The target is the archaeal small ribosomal subunit protein uS10.

Target sequence: MQQARVKLRSTSQEKVDDLAEEIVEIGDEYEAEISGPVPLPTKNMNITTRKAPDGEGSSTIERYEMHVHKRLIDVKDSERALRQVMRVHVPEGVDIEIELME

Starting nanobody, numbered sequentially along the chain: ELQLVESGGGLVQAGGSLTVSCAASGRSIRNFLLGWSRQAPGKERELVAVINTNGFAAYADTVKGRFTISRDNAKNTLYLQMNSLKPEDTAMYYCAADDDAAPDIEYWGQGTQVTVSG

Computed backbone of the complex, before any changes:
């Protein structure tokens, strides 16, 4: 039986969790079997930039740490639900991957 | 009422390409979730590809990289471009539509046969 595997990623935990909840609600609406949302390991990214736009910060380096929050949701046992997951409105700053698998 | 009619199926050599089309009438497809499903003889129907109203698409892992779903709202038509066809792709291909505003309603075409010979 087919399932949709949904992977969500964002630096915003709130946006990821809100979208994950919406996907679960769609699955429930169409009586799909929902697995997750499962939090995947948070990725920490270090970003180094100059503080000034044109050489002014040549002696000034800033470091930023960003946390990439990830969620995995599987939607199973309903072809209708698999199409309906595509209904979600993906907010700015969230990356979504959807794969249909056996 | 929305009506869907598939066309473009036929016999294709393995490794070949084929485009199937789904012409809609009665209503605009602009606000519909659209998809292609297929059913081989003796097998359950499976979802092959879906595309939302904004053009975001998802694919079955068995066709990813080989098939491309697209929609042309001006022509009221859904397409499936099938490349690198395999005998395993032999099936009746159906288009389906779900109204984004009324997702309880589901429309299906009658299907078009695609046969891939080795």
């Amino acid at each position: 039986m087919q399932q949709a595997r949904v992977k969500l990623r964002s630096t915003s935990q709130e946006k990821v969790d809100d979208l994950a909840e919406e996907i679960v609600e769609i699955g429930d609406e169409y009586e799909a079997e929902i697995s997750g949302p499962v939090p995947l390991p948070t990725k920490n990214m270090n970003i180094t930039t100059r503080k000034a736009p044109d050489g002014e910060g040549s002696s000034t380096i800033e470091r930023y740490e960003m946390h990439v929050h990830k969620r995995l949701i599987d939607v199973k046992d309903s072809e209708r639900a698999l199409r309906q997951v595509m209904r979600v409105h993906v907010p700015e700053g969230v990356d979504i991957e959807i794969e249909l698998m056996e | 009422e929305l009506q869907l009619v598939e066309s473009g199926g036929g016999l294709v050599q393995a490794g070949g390409s084929l485009t199937v089309s789904c012409a809609a009438s009665g209503r605009s497809i602009r606000n519909f979730l659209l998809g292609w499903s297929r059913q081989a003889p003796g097998k359950e129907r499976e979802l092959v590809a879906v595309i939302n109203t904004n053009g975001f698409a998802a694919y079955a892992d068995t066709v990813k990289g080989r098939f491309t779903i697209s929609r042309d709202n001006a022509k009221n038509t859904l397409y499936l471009q099938m490349n690198s066809l395999k005998p395993e792709d032999t099936a009746m291909y159906y288009c389906a539509a779900d109204d984004d505003a009324a997702p309880d309603i589901e429309y299906w075409g009658q299907g078009t046969q695609v046969t891939v010979s080795g």

All structures and outcomes here were predicted by a model, and none has been tested experimentally.

The first variant, Arg30Ser + Asp98Glu + Asp99Glu, had lower predicted affinity than the starting nanobody, which remained the reference. In CDR3, Asp98 had formed salt bridges with the target's Arg80 and Arg83 and a hydrogen bond with its Gln84. The longer Glu98 paired with Arg83 and Arg87 instead, and the nanobody's framework lost polar contacts with target Glu79. The other two mutated positions made little or no contact before or after, but the loss could not be assigned to any one mutation.

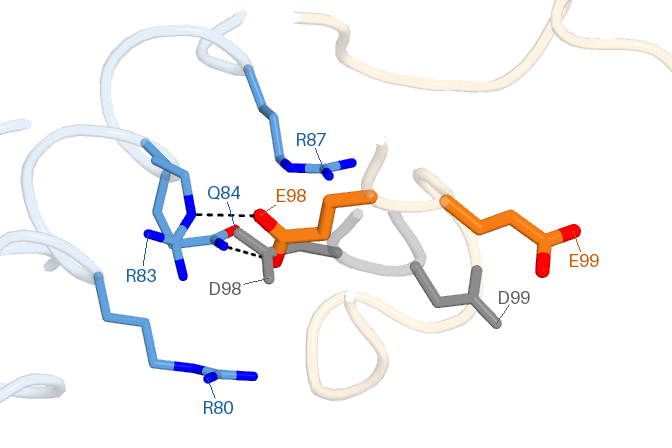
Asp98Glu + Asp99Glu beside target Arg80, Arg83, Gln84 and Arg87, with old side chains in gray, new ones in orange and target residues in blue. Here and below, any dashes link polar atoms that lie close in one sampled model; the text counts only contacts that most of the models share.

Tyr59Phe + Asp98Asn + Glu106Arg was strongly disfavored by the calculation, and the model could not place the nanobody reliably. In the reference, Asp98 and Glu106 had both paired with target Arg80 and Arg83, while Tyr59 bonded to target Leu100 through its backbone. Neutralizing one acid and reversing the charge of the other probably left CDR3 poorly matched to the arginines.

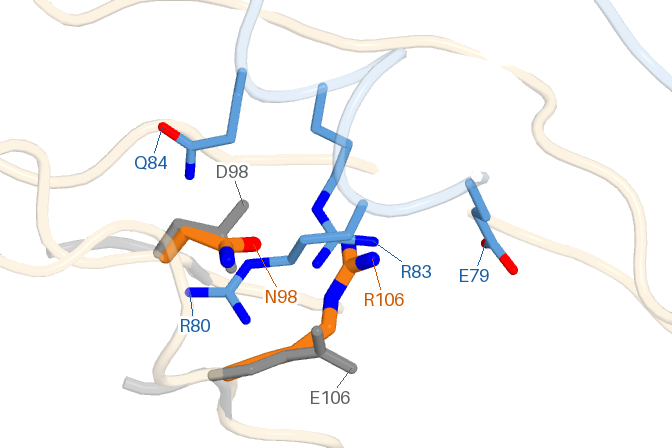
Glu106Arg + Asp98Asn laid onto the reference pose, near target Glu79, Arg80, Arg83 and Gln84.

With Asp98Lys alone, predicted affinity fell sharply, again without a dependable binding geometry. An acid that had attracted target Arg80 and Arg83 became a base expected to repel them, suggesting that charge mattered at this position.

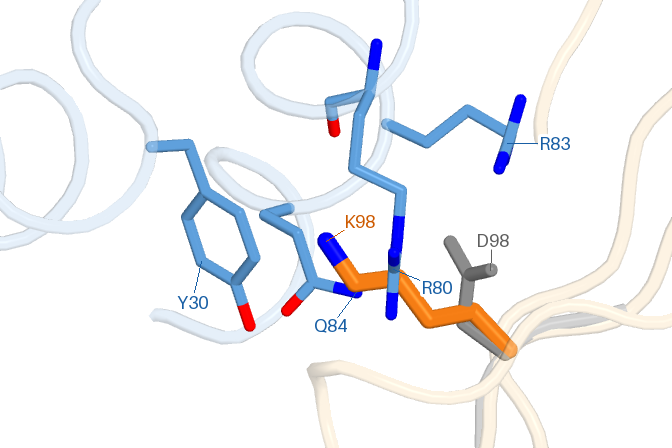
Asp98Lys overlaid on the reference pose, with target Tyr30, Arg80, Arg83 and Gln84.

Phe56Leu raised predicted affinity and became the reference. In CDR2, phenylalanine had rested against target Met86 and Ile98, whereas leucine lay against Met86 and Ile96. The smaller, more flexible side chain may have fitted this hydrophobic surface between helix and strand better. The gain came even though the nanobody's Asp98 and Glu106 lost their salt bridges to target Arg80.

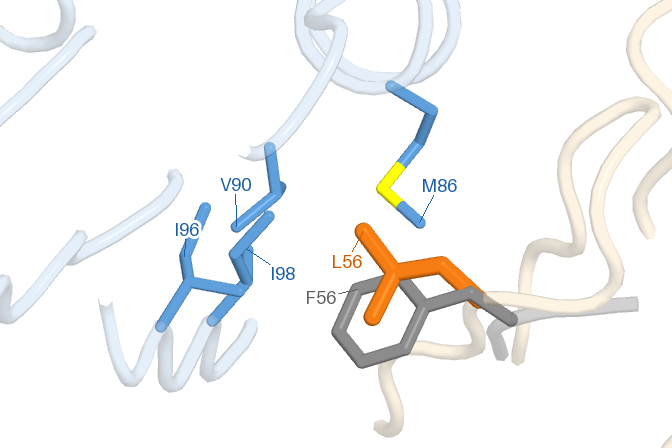
Phe56Leu among target Met86, Val90, Ile96 and Ile98.

The calculation strongly disfavored Pro103Phe and gave no trustworthy complex. This CDR3 proline had made a backbone hydrogen bond to target Arg80. Because proline restricts the backbone, replacing it may have changed the loop's shape, although the bulk of phenylalanine could also have been responsible.

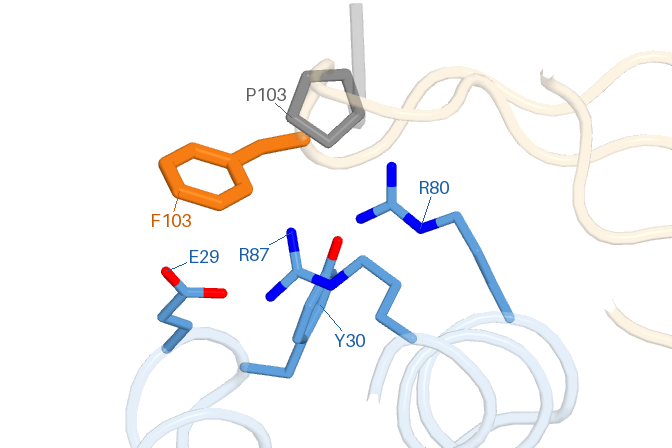
Pro103Phe placed on the reference pose, near target Glu29, Tyr30, Arg80 and Arg87.

Leu33Thr + Leu56Ser + Tyr59Leu lowered predicted affinity. Leu33 in CDR1 had covered target Gln84, Met86 and Arg87, but threonine only grazed that helix. Ser56 likewise gave up most of leucine's contact with target Met86 and Ile96, and Leu59 lacked the backbone hydrogen bond to target Leu100. Smaller, polar side chains at 33 and 56 plausibly buried less hydrophobic surface, though the three effects were not separated.

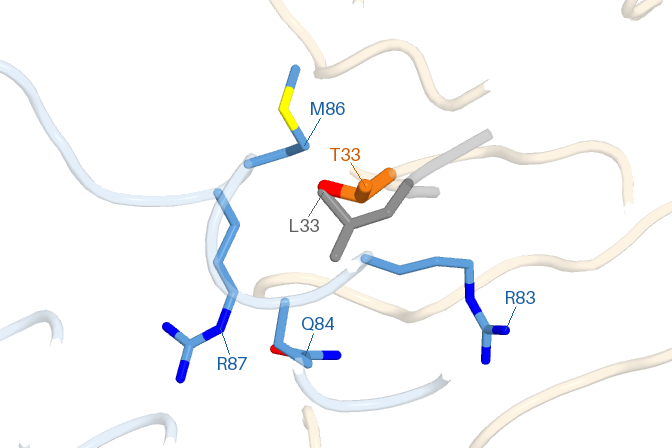
Leu33Thr facing target Arg83, Gln84, Met86 and Arg87.

For Leu56Ile, predicted affinity fell steeply. Leucine had made close contact with target Met86 and Ile96, while its isomer merely brushed Met86. Isoleucine branches nearer the backbone and spreads the same bulk differently, so this position apparently depended on shape as well as hydrophobicity.

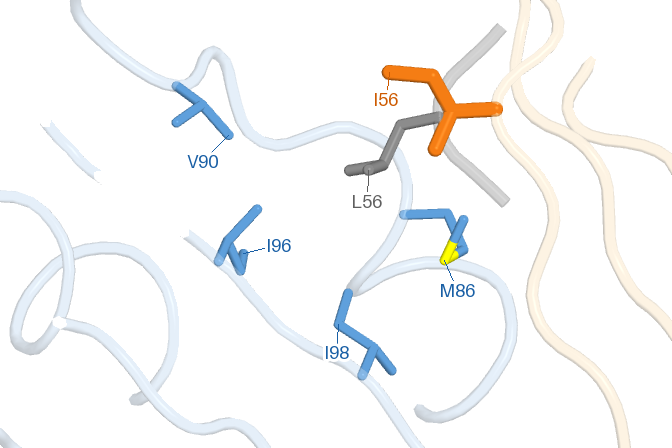
Leu56Ile with target Met86, Val90, Ile96 and Ile98.

Asp104Phe left predicted affinity essentially unchanged and was not kept. The backbone of this CDR3 residue still formed a hydrogen bond to target Arg80, and the new ring leaned against target Tyr30. The acid therefore seemed dispensable here, and an added contact brought no clear benefit.

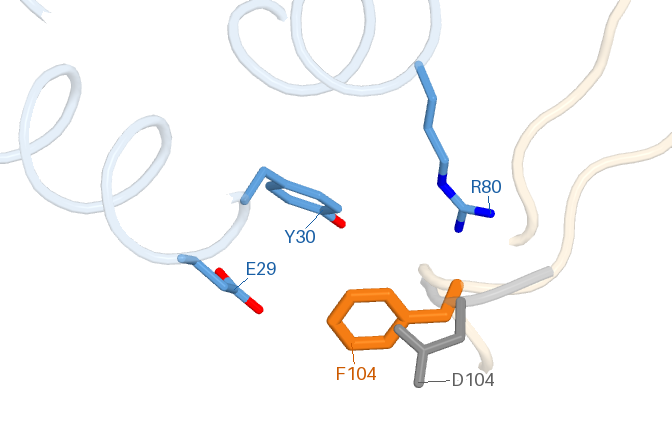
Asp104Phe near target Glu29, Tyr30 and Arg80.

Val50Leu was favored by the calculation and joined Phe56Leu in the reference. Valine at this CDR2 position had touched target Arg83 and Met86. Leucine kept Met86 and reached target Leu100, probably filling the hydrophobic space between helix and strand more completely. Nearby, the nanobody's Ala58 also gained contact with Leu100, while its Ser37 and Arg45 lost contacts with target Glu79.

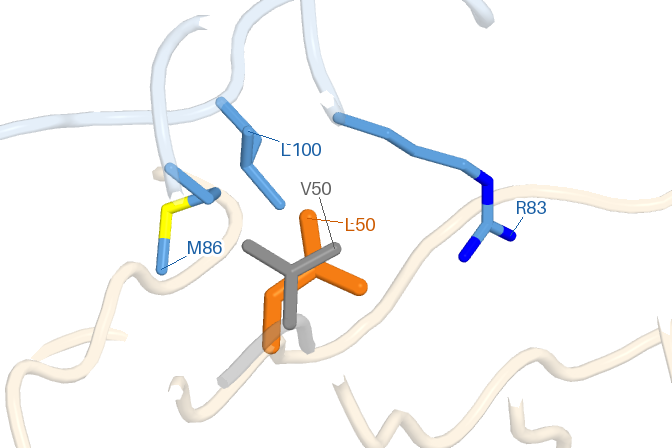
Val50Leu beside target Arg83, Met86 and Leu100.

Leu50Asp caused a large fall in predicted affinity and left the nanobody's placement uncertain. Where leucine had met target Met86 and Leu100, aspartate offered a short, charged side chain. Burying a carboxylate against nonpolar groups strips away its water without compensation, a likely reason for the result.

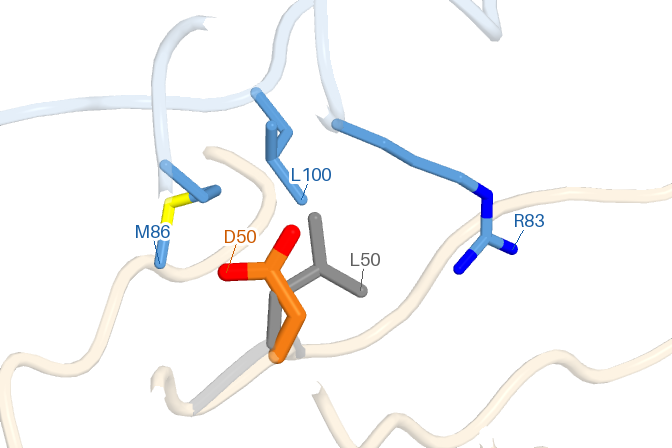
Leu50Asp laid onto the reference pose, with target Arg83, Met86 and Leu100.

With Asp98Glu + Asp104Gly + Glu106Leu, predicted affinity rose, and all three mutations entered the reference. Glu98 kept the salt bridges that aspartate had by then formed with target Arg83 and Arg87, and also lay closely along both residues. Gly104 gave up a salt bridge to target Arg80. Leu106 exchanged a salt bridge with Arg83 for packing against it, and removed a negative charge from beside target Glu79.

Closer packing and reduced repulsion may both have helped, but no mutation could be credited alone. Asp98Glu had also been part of the disfavored first variant, with different companions and in a different background, which showed how little a combined result says about each component.

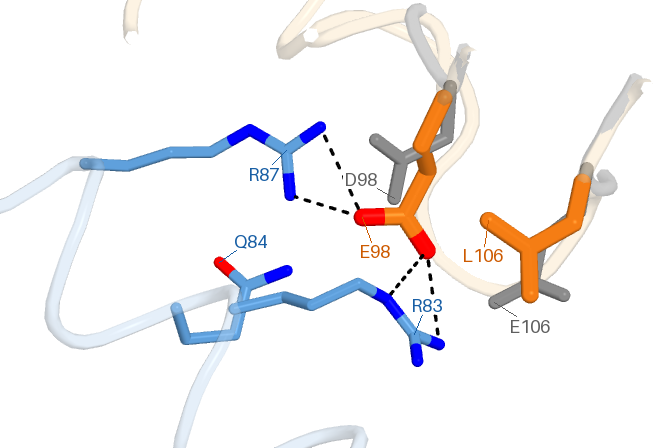
Asp98Glu + Glu106Leu beside target Arg83, Gln84 and Arg87.

Leu33Trp + Leu56Ala + Asp100Glu was heavily disfavored, and no reliable arrangement emerged. Leu33 had fitted against target Arg83, Met86 and Arg87, Leu56 had touched target Ile96, and Asp100 in CDR3 had formed a salt bridge with Arg87. Tryptophan may have crowded the helix while alanine fell short of the strand. The longer acid might also have disturbed the pairing with Arg87.

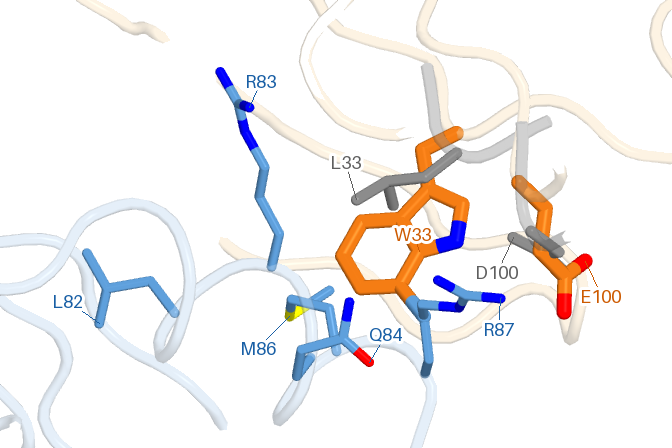
Leu33Trp + Asp100Glu with target Leu82, Arg83, Gln84, Met86 and Arg87.

After Glu98Leu, predicted affinity fell far below that of the reference, and the model could not settle on a complex. Leucine could in principle pack against target Arg83 and Arg87, but it could not replace glutamate's salt bridges to them. Nonpolar contact alone appeared insufficient here.

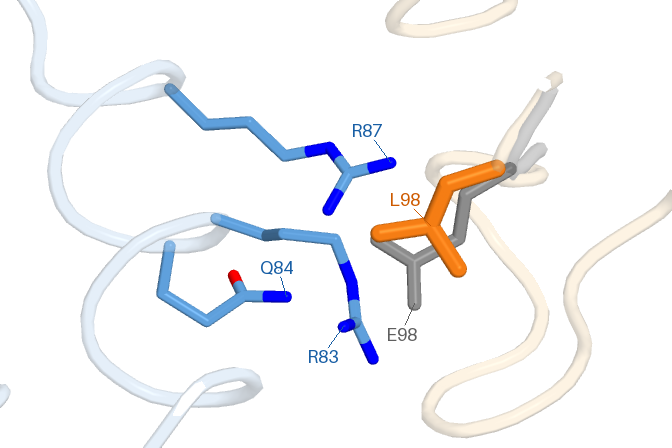
Glu98Leu overlaid on the reference pose, near target Arg83, Gln84 and Arg87.

Glu98Gln also lowered predicted affinity, though less severely. Glutamine preserved the packing against target Arg83 and the backbone hydrogen bond to target Arg87, but lost both salt bridges and the packing against Arg87. Since glutamine has nearly the shape of glutamate without its charge, this was the cleanest indication that the charge itself contributed.

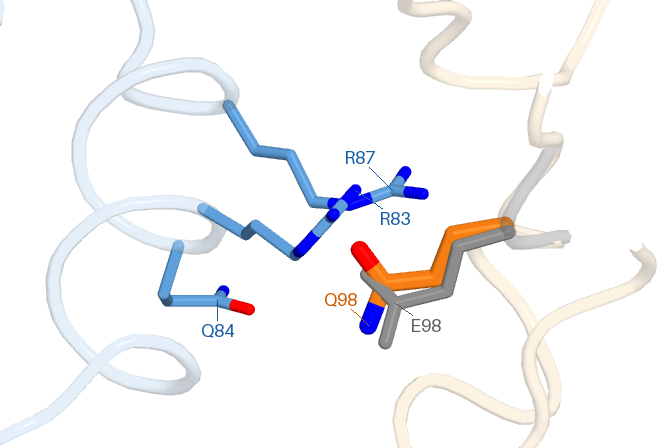
Glu98Gln facing target Arg83, Gln84 and Arg87.

Asn52Phe + Leu56Trp + Pro103Tyr was strongly disfavored by the calculation, with no credible placement on the target. Asn52 in CDR2 had both touched target Met86 and hydrogen-bonded to its backbone, a bond that a phenylalanine side chain cannot make. Leu56 had contacted target Ile96, and Pro103 had only skimmed the helix. The lost bond or crowding by the three aromatic side chains could explain the result.

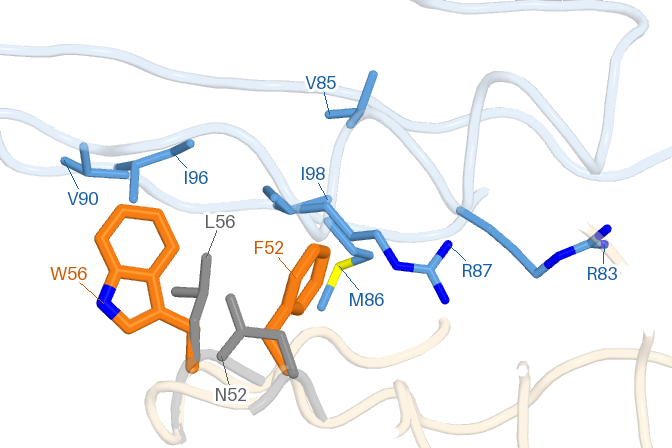
Leu56Trp + Asn52Phe placed on the reference pose, among target residues including Met86, Val90, Ile96 and Ile98.

Leu56Pro reduced predicted affinity. Proline touched target Ile96 just as leucine had, so the contacts did not explain the fall. Its ring may have imposed a less suitable backbone shape on CDR2.

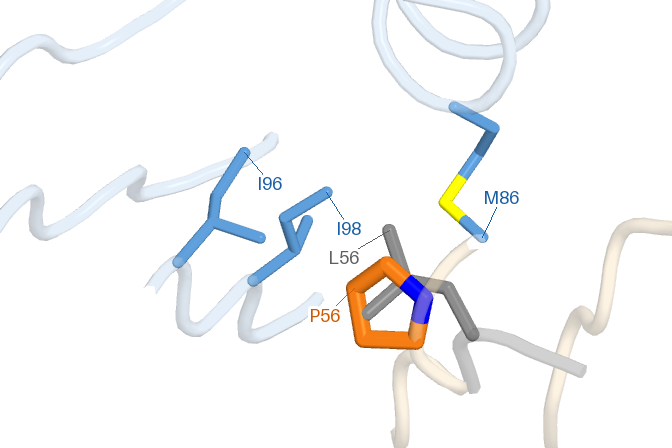
Leu56Pro beside target Met86, Ile96 and Ile98.

With Ala58Met, predicted affinity fell sharply. Alanine in CDR2 had sat against target Met86, Ile98 and Leu100. Methionine kept those neighbors and added target Leu82 and Glu99, but the nanobody's Leu50 lost its contact with Leu100. The longer side chain probably intruded on an already well-filled space, so touching more of the target did not mean fitting it better.

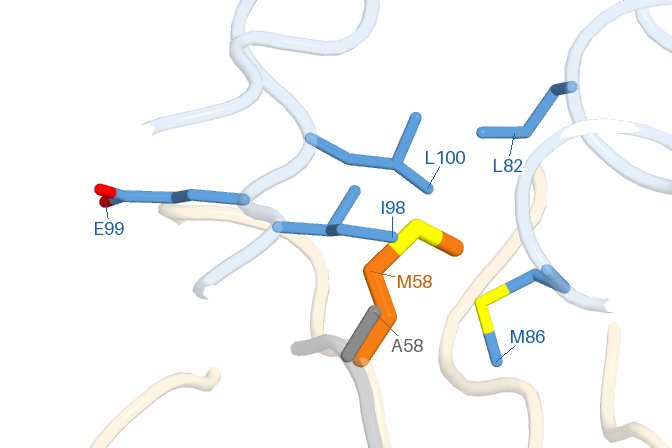
Ala58Met among target Leu82, Met86, Ile98, Glu99 and Leu100.

Ala58Glu was also heavily disfavored, and here the binding geometry was uncertain. Glutamate brought both bulk and charge to the place where alanine had met target Met86, Ile98 and Leu100. Together with the methionine result, this suggested a tight, nonpolar site.

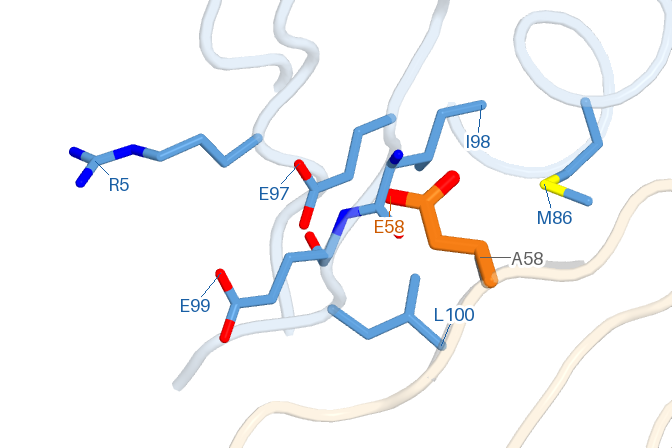
Ala58Glu laid onto the reference pose, near target residues including Met86, Ile98, Glu99 and Leu100.

Glu98Trp produced a large fall in predicted affinity. Tryptophan still lay against target Arg83 but lost the salt bridges to Arg83 and Arg87 and the backbone hydrogen bond to Arg87. The nanobody's Leu33 and Leu106 also lost contact with Arg87 and Arg83, respectively, suggesting that the ring disturbed its neighbors as well as removing a useful charge.

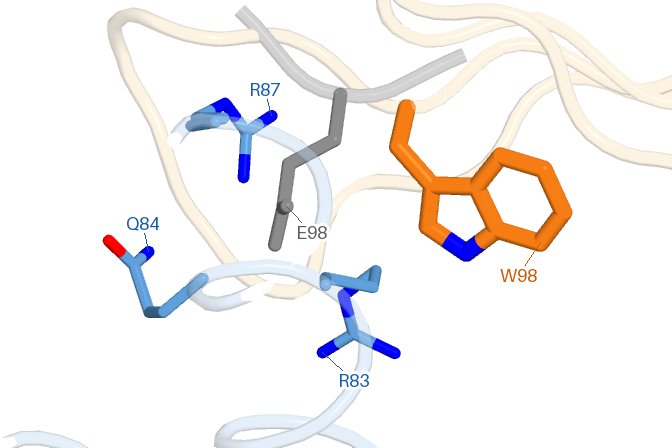
Glu98Trp with target Arg83, Gln84 and Arg87.

The best design overall carried Val50Leu + Phe56Leu + Asp98Glu + Asp104Gly + Glu106Leu. Its predicted affinity was far above that of the starting nanobody, and its interface was modelled with confidence.

Final sequence: ELQLVESGGGLVQAGGSLTVSCAASGRSIRNFLLGWSRQAPGKERELVALINTNGLAAYADTVKGRFTISRDNAKNTLYLQMNSLKPEDTAMYYCAAEDDAAPGILYWGQGTQVTVSG

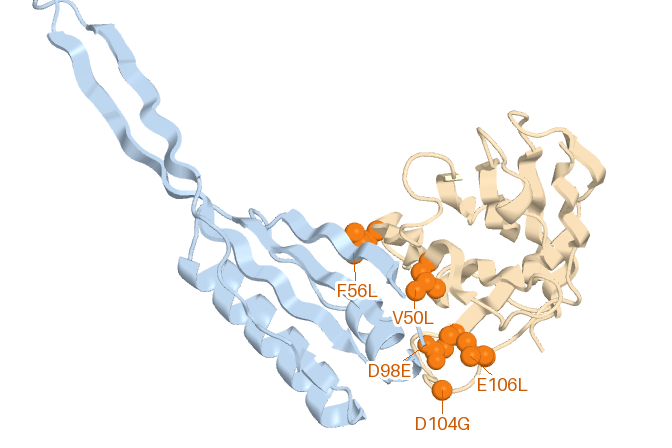
The whole final complex, with the target in pale blue, the nanobody in pale orange and side chains that differ from the start as orange spheres.

The predictions favored a binder that matched two neighboring surfaces. Against the target's hydrophobic Met86, Ile96, Ile98 and Leu100, they preferred nonpolar side chains of particular sizes and shapes: leucine at nanobody positions 50 and 56, and a small alanine at 58. Around these, the nanobody's Asn52 hydrogen-bonded to the backbone of target Met86, and the backbones of its Tyr59 and Asp61 paired with that of target Leu100.

Against the target's helical Arg83 and Arg87, the predictions favored an acid at nanobody position 98, glutamate in the best design. That design also paired its Asp100 with Arg87 and laid its Leu33 and Leu106 against the helix, while position 104 tolerated very different residues. The changes to avoid, according to the calculation, were a neutral or positive residue at 98, an acid at 50 or 58, extra bulk at 58, isoleucine or proline at 56, and phenylalanine in place of Pro103.